The starting design is a helical minibinder of 68 residues that lays its first helix across a VapC family toxin, part of a type II toxin-antitoxin system from Sphingomonas.

Target sequence: MRSVDTNIVLRYILNDDPAQAEIALQILSQPCFVGLGVLMEAAWVMRSIYGLPRPSIAGALETFVAIETVRVADETGVRWAIDRFRDHGADFADMLHIVASKGASSFASFEKHLAKQAGPATPVPIERPS

Starting binder: DLERRLREIRRALIRGFFEDYRRRNPDGRAEDAVREFKEEYPGFQIPPDENFDELFRRAEAELEAEAQ

Computed backbone of the complex, before any changes:
């Protein structure tokens, strides 16, 4: 099973280079692993470089991770992170860091609003050190 | 199956843009949202049979459901 980089994901989703998009489609026709870091970077590029709004990015990522050949480390955690990013003001990278911390007793952060952004279904309890 | 998923992704991107447009323009019209989308993303390939009015109505419904 191949692991794909951010550009493979973006060429498929955005289809802004037809030749590379066709190659990305062929790669994604076989089982592919997509790392949390790749998802994080793809979302950042879509927002910061392409200026796409949160609902566009969230919808695209939600549909992308549902593809039968696409595997992620924690599909439930990724879907949670997308939801918090779309509707609750959360930074996507922050949510994925919490997902990657599954198994820890807490996720420590100085961010004032992180616990509210993560919500009651957070995979790891949020701790704000004093 | 990937072609169907790609069409779903494209519809999700457009609907998300219309949702954002409607939030910025509470009295905005579908034709204005479509024009702005095409101006911002001129290289975005849109199927010729895409029903933008339907996508705009769905975006409005999503925004109203969020506000509930």
């Amino acid at each position: 099973m191949r692991s794909v980089d951010t550009n493979i994901v973006l060429r498929y989703i955005l289809n802004d280079d037809p030749a590379q998009a066709e190659i990305a489609l062929q790669i994604l026709s076989q089982p592919c692993f997509v790392g949390l870091g790749v998802l994080m970077e793809a979302a950042w590029v879509m927002r910061s470089i392409y200026g796409l709004p949160r609902p566009s990015i969230a919808g695209a990522l939600e549909t992308f991770v549902a593809i039968e050949t696409v595997r992620v480390a924690d599909e439930t955690g990724v879907r949670w992170a997308i939801d918090r990013f779309r509707d609750h003001g959360a930074d996507f990278a922050d949510m994925l860091h919490i997902v990657a911390s599954k198994g820890a007793s807490s996720f420590a952060s100085f961010e004032k609003h992180l616990a509210k952004q993560a919500g009651p279904a957070t995979p790891v309890p949020i701790e704000r050190p004093s | 199956d990937l072609e169907r998923r790609l069409r779903e992704i494209r519809r999700a991107l457009i609907r998300g843009f219309f949702e954002d447009y409607r939030r910025r323009n509470p009295d905005g019209r579908a034709e204005d949202a479509v024009r702005e989308f095409k101006e911002e993303y001129p290289g975005f390939q849109i199927p010729p049979d895409e029903n933008f009015d339907e996508l705009f109505r769905r975006a409005e419904a999503e925004l109203e459901a969020e506000a509930q």

Structures and outcomes alike are computed: a predicted interface, rather than a laboratory measurement, settles each comparison.

Along the first helix, binder L2, L6, I9 and L13 meet a largely nonpolar surface that includes target Y12, I13, L25, A60 and F64. Farther on, binder F17 and D20 rest against target P53, while Y41, in a binder loop, hydrogen bonds to the backbone of target Y50 and G51. Each mutant is made from, and compared with, the best design so far, called the working design.

I9E puts a carboxylate in place of an isoleucine nestled among target Y12, I13, A60, T63 and F64. The modelled interface deteriorates sharply, and the binder can no longer be placed reliably. The likely cause is the cost of stripping water from a charge in such oily surroundings.

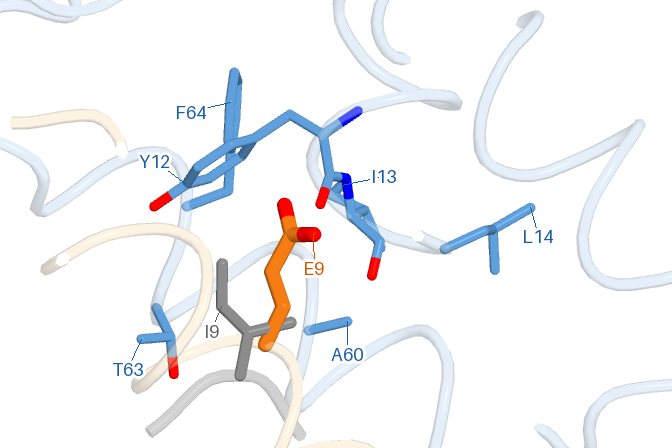
I9E, with the old side chain gray, the new one orange, and target Y12, I13, A60, T63 and F64 blue. Here and below, any dashes link polar atoms that lie close in one sampled model; a bond that most other predictions lack is treated as absent in the text.

L2R+L13F changes two leucines. Binder L2 touches target L25, L28, S29 and I67, while L13 touches S56 and A60; their backbones hydrogen bond to target Y12 and S56, respectively. The mutant underperforms badly in silico, with no dependable pose. Either the added charge or the bulky ring could be responsible.

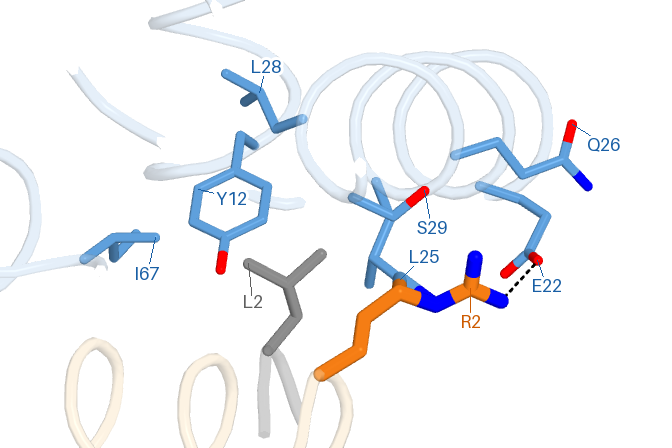
L2R beside target Y12, L25, L28, S29 and I67.

L2Q+G16V+F44A replaces the same L2, along with a glycine grazing target P53, P55 and S56 and a loop phenylalanine just reaching target L14. The combination is computed to be strongly unfavorable, and its placement is uncertain. Lost nonpolar packing and crowding are both plausible, but no swap can be singled out.

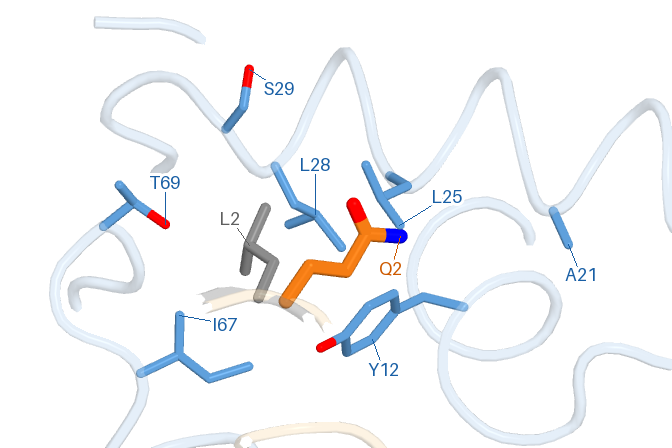
L2Q with target Y12, L25, L28, S29 and I67.

E19A shortens a first-helix glutamate that leans on target P55. The modelled interaction is essentially unchanged. Alanine makes no lasting contact, which suggests that this one contributes little. The swap is not kept.

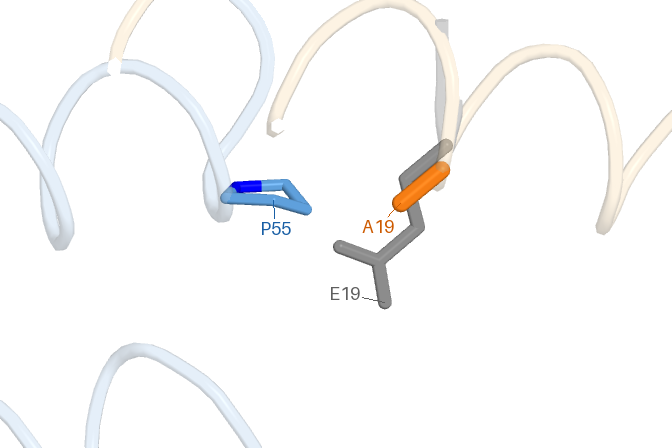
E19A near target P55.

L13P introduces proline where leucine meets target S56 and A60. The modelled interaction gets much weaker, and no clear pose emerges. Proline probably sacrifices leucine's packing and, lacking an amide hydrogen, also disturbs the helix.

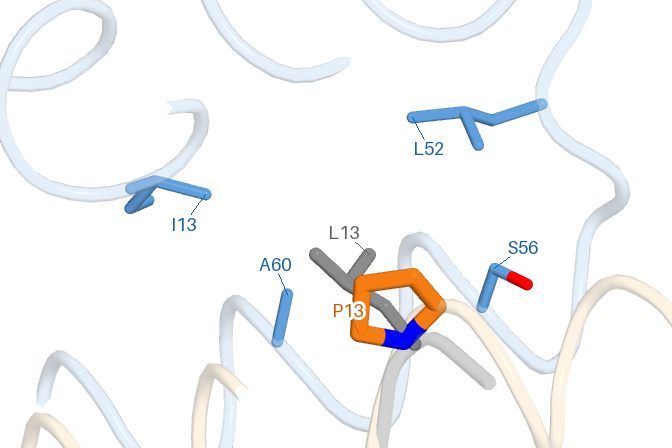
L13P with target I13, L52, S56 and A60.

L6M+G16A alters a leucine that lies against target Y12 and hydrogen bonds to it through the backbone, plus the glycine near target P55 and S56. The modelled interface deteriorates severely, leaving the docking unresolved. Both swaps are chemically mild, so at least one of these sites appears sensitive to shape.

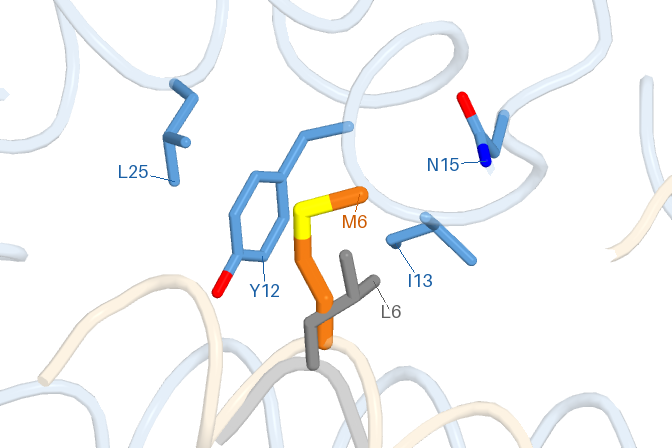
L6M beside target Y12, I13, N15 and L25.

L13K places lysine at the leucine site facing target S56 and A60. This is computed to be highly unfavorable, with no trustworthy pose. Lysine has a long hydrocarbon stem, but its charged tip presumably suits this sheltered spot poorly.

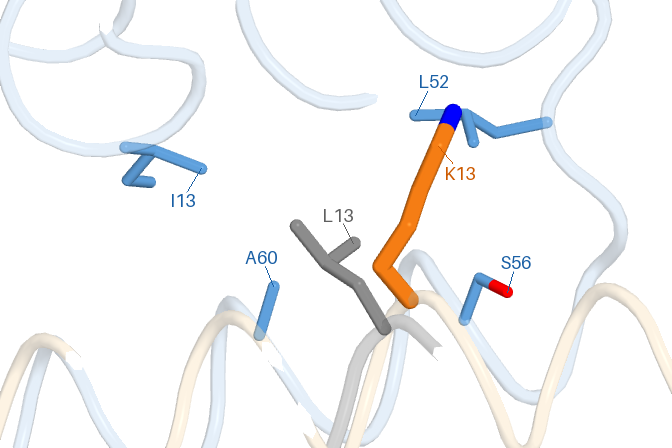
L13K with target I13, L52, S56 and A60.

I9F exchanges the isoleucine among target Y12, I13, A60, T63 and F64 for an aromatic residue. It underperforms in silico by a wide margin and finds no settled position. Together with I9E, this suggests a pocket that selects for size and shape as well as nonpolar character.

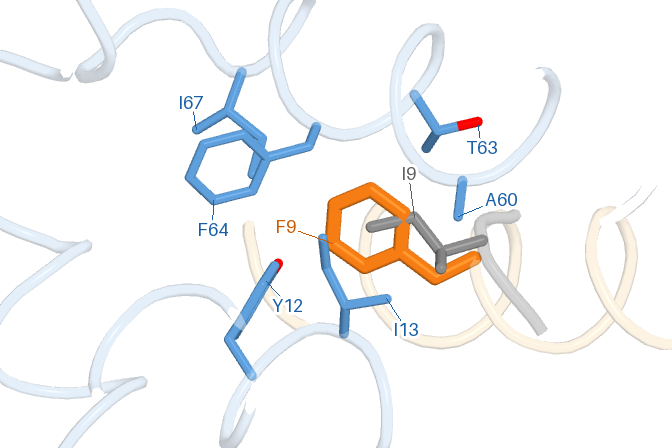
I9F among target Y12, I13, A60, T63 and F64.

F44L trims the loop phenylalanine that only brushes target L14. The modelled interface improves, and this mutant replaces the start as the working design. Binder L44 now sits against L14, and binder L6 gains a contact with target N15. The smaller, branched side chain may let the loop settle more snugly.

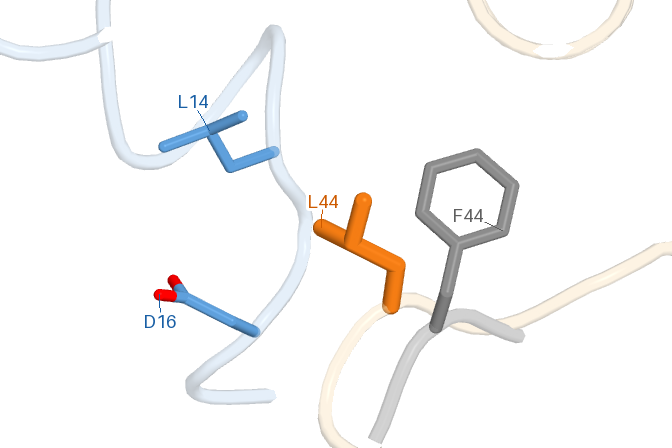
F44L beside target L14 and D16.

F52M+E66S changes the third helix, where F52 has no regular target contact and E66 lies against the similarly charged target D87. The modelled interaction gets stronger, and both swaps are carried forward. Neither new residue consistently touches the target, and binder E19 loses its contact with target P55. Relief of charge repulsion is a reasonable explanation, although M52 could contribute through the binder's own fold.

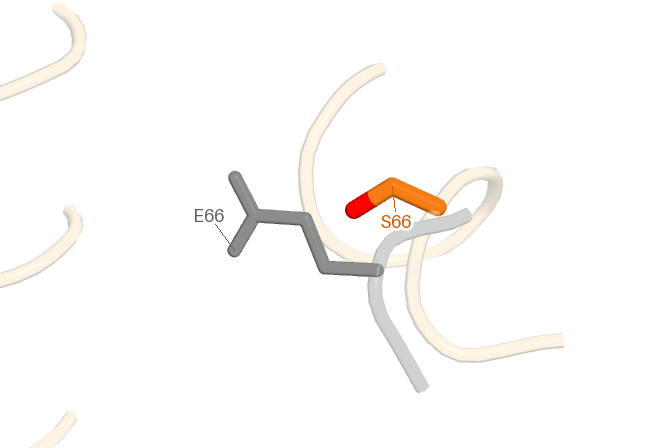
E66S, with no target residue near enough to be drawn.

G16F adds a large ring where glycine skims target P53, P55 and S56. The swap is computed to be very unfavorable, and the pose becomes unreliable. Every mutant replacing this glycine has fared similarly, but this one isolates the position. The helix probably passes too close to the target to accommodate bulk here.

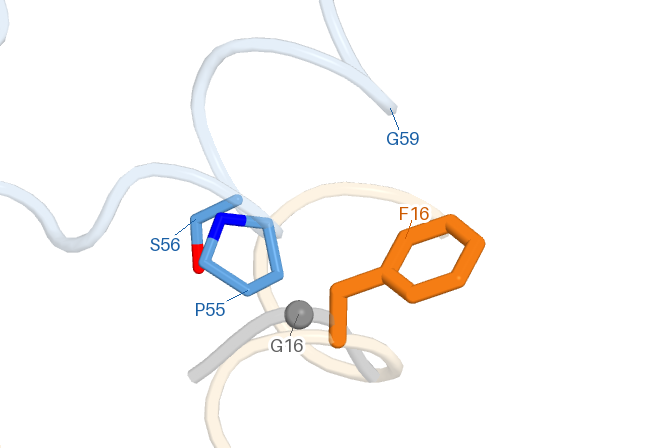
G16F facing target P55, S56 and G59.

E3A cuts back a first-helix glutamate in marginal contact with target L25. The modelled interaction gets weaker. Alanine has no steady partner, and binder L13 loses its contact with target L52. Side-chain length may help seat this end of the helix, though the contacts do not explain the distant change.

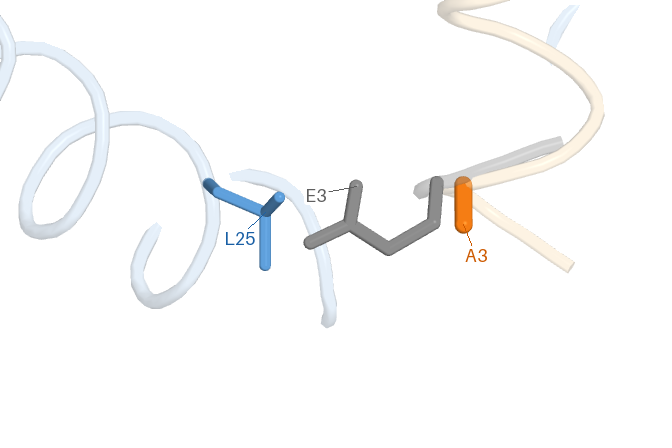
E3A near target L25.

L13S substitutes a small polar residue for the leucine, which in the working design touches target L52 and keeps its backbone hydrogen bond to S56. The modelled interface deteriorates greatly, with no convincing placement. Serine, lysine and proline together point to a need for a nonpolar, helix-friendly residue of about leucine's size.

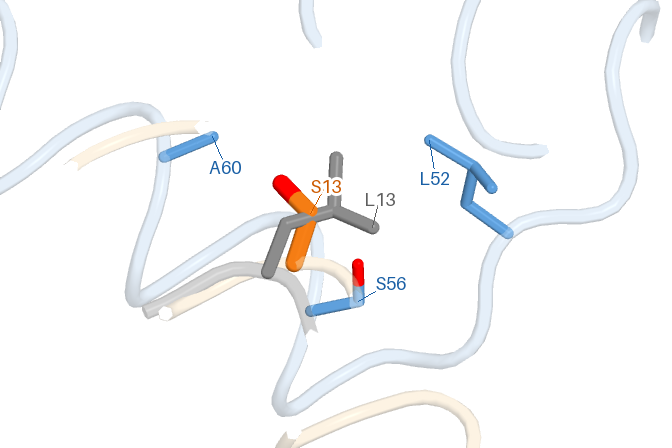
L13S with target L52, S56 and A60.

L2M lengthens the side chain surrounded by target Y12, L25, L28, S29 and I67. The mutant outperforms the working design in silico and takes its place. Methionine keeps the same neighbors and the backbone hydrogen bond to Y12, so the contacts alone do not explain the gain. Its flexible, nonpolar chain may simply fit the patch more closely.

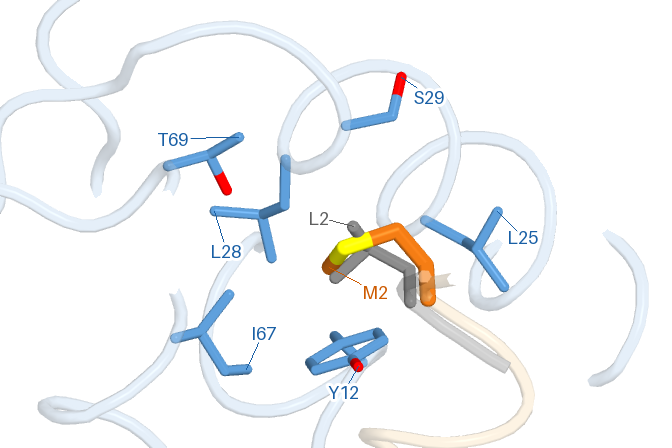
L2M among target Y12, L25, L28, S29 and I67.

Q45L replaces a loop glutamine that has no persistent contact with the target. The computed effect is neutral, so glutamine stays. Leucine only grazes target L14 and N15, probably burying too little surface to matter.

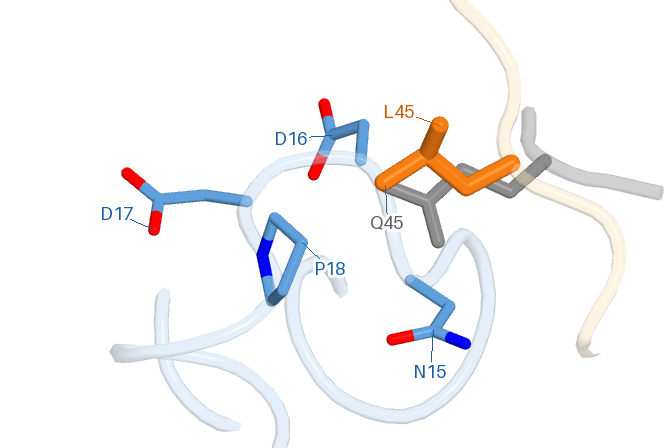
Q45L near target N15, D16, D17 and P18.

E3M+R5Y+E40L replaces three charged binder residues. E3 sits near the like charge of target E22, R5 touches target I67 and forms a salt bridge with E68, and E40, in the second helix, has no stable target contact. The combination is computed to be favorable, and all three swaps are kept. M3 now lies against target L25, Y5 retains I67 without the salt bridge, and L40 remains unengaged; binder L6 loses a contact with target I13. Trading repulsion for nonpolar packing at position 3 would fit the result with alanine, which removes the charge but lacks the reach. Still, no one swap can be credited.

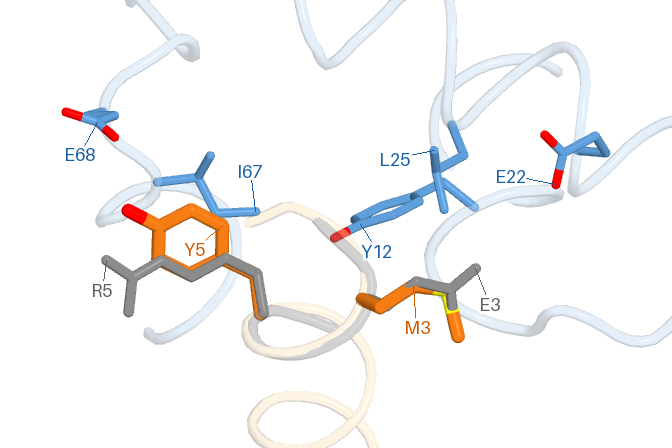
R5Y and E3M with target Y12, E22, L25, I67 and E68.

The best design overall is L2M+E3M+R5Y+E40L+F44L+F52M+E66S. It far outperforms the start in silico, and its interface is predicted with confidence.

Final binder: DMMRYLREIRRALIRGFFEDYRRRNPDGRAEDAVREFKELYPGLQIPPDENMDELFRRAEAELEASAQ

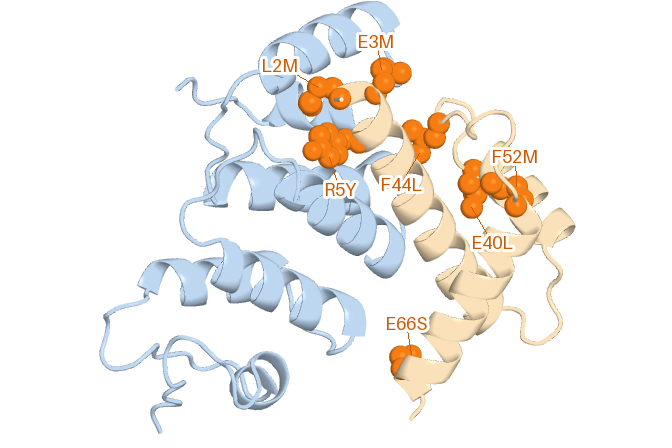
The final complex, with the target pale blue, the binder pale orange, and side chains that differ from the start as orange spheres.

For this target, the predictions favor a binder helix with a closely fitted nonpolar face. Its center is I9, in the pocket of target Y12, I13, A60, T63 and F64, and L13, against target L52, S56 and A60, with glycine at position 16 allowing a close approach. At the start of the helix, they favor methionine at position 2 against target L25, L28 and I67, with L6 retained beside target Y12. Binder M3 and Y5 border this patch, though they are supported only as part of a combination. In the binder loop, leucine is preferred to phenylalanine at position 44, while Y41, never varied, hydrogen bonds to the target backbone.

The predictions argue against charge or an aromatic ring at binder position 9; proline, charge or a small polar residue at 13; bulk at 16; and shortening position 3 to alanine. More tentatively, they favor keeping acidic side chains away from target E22 and D87.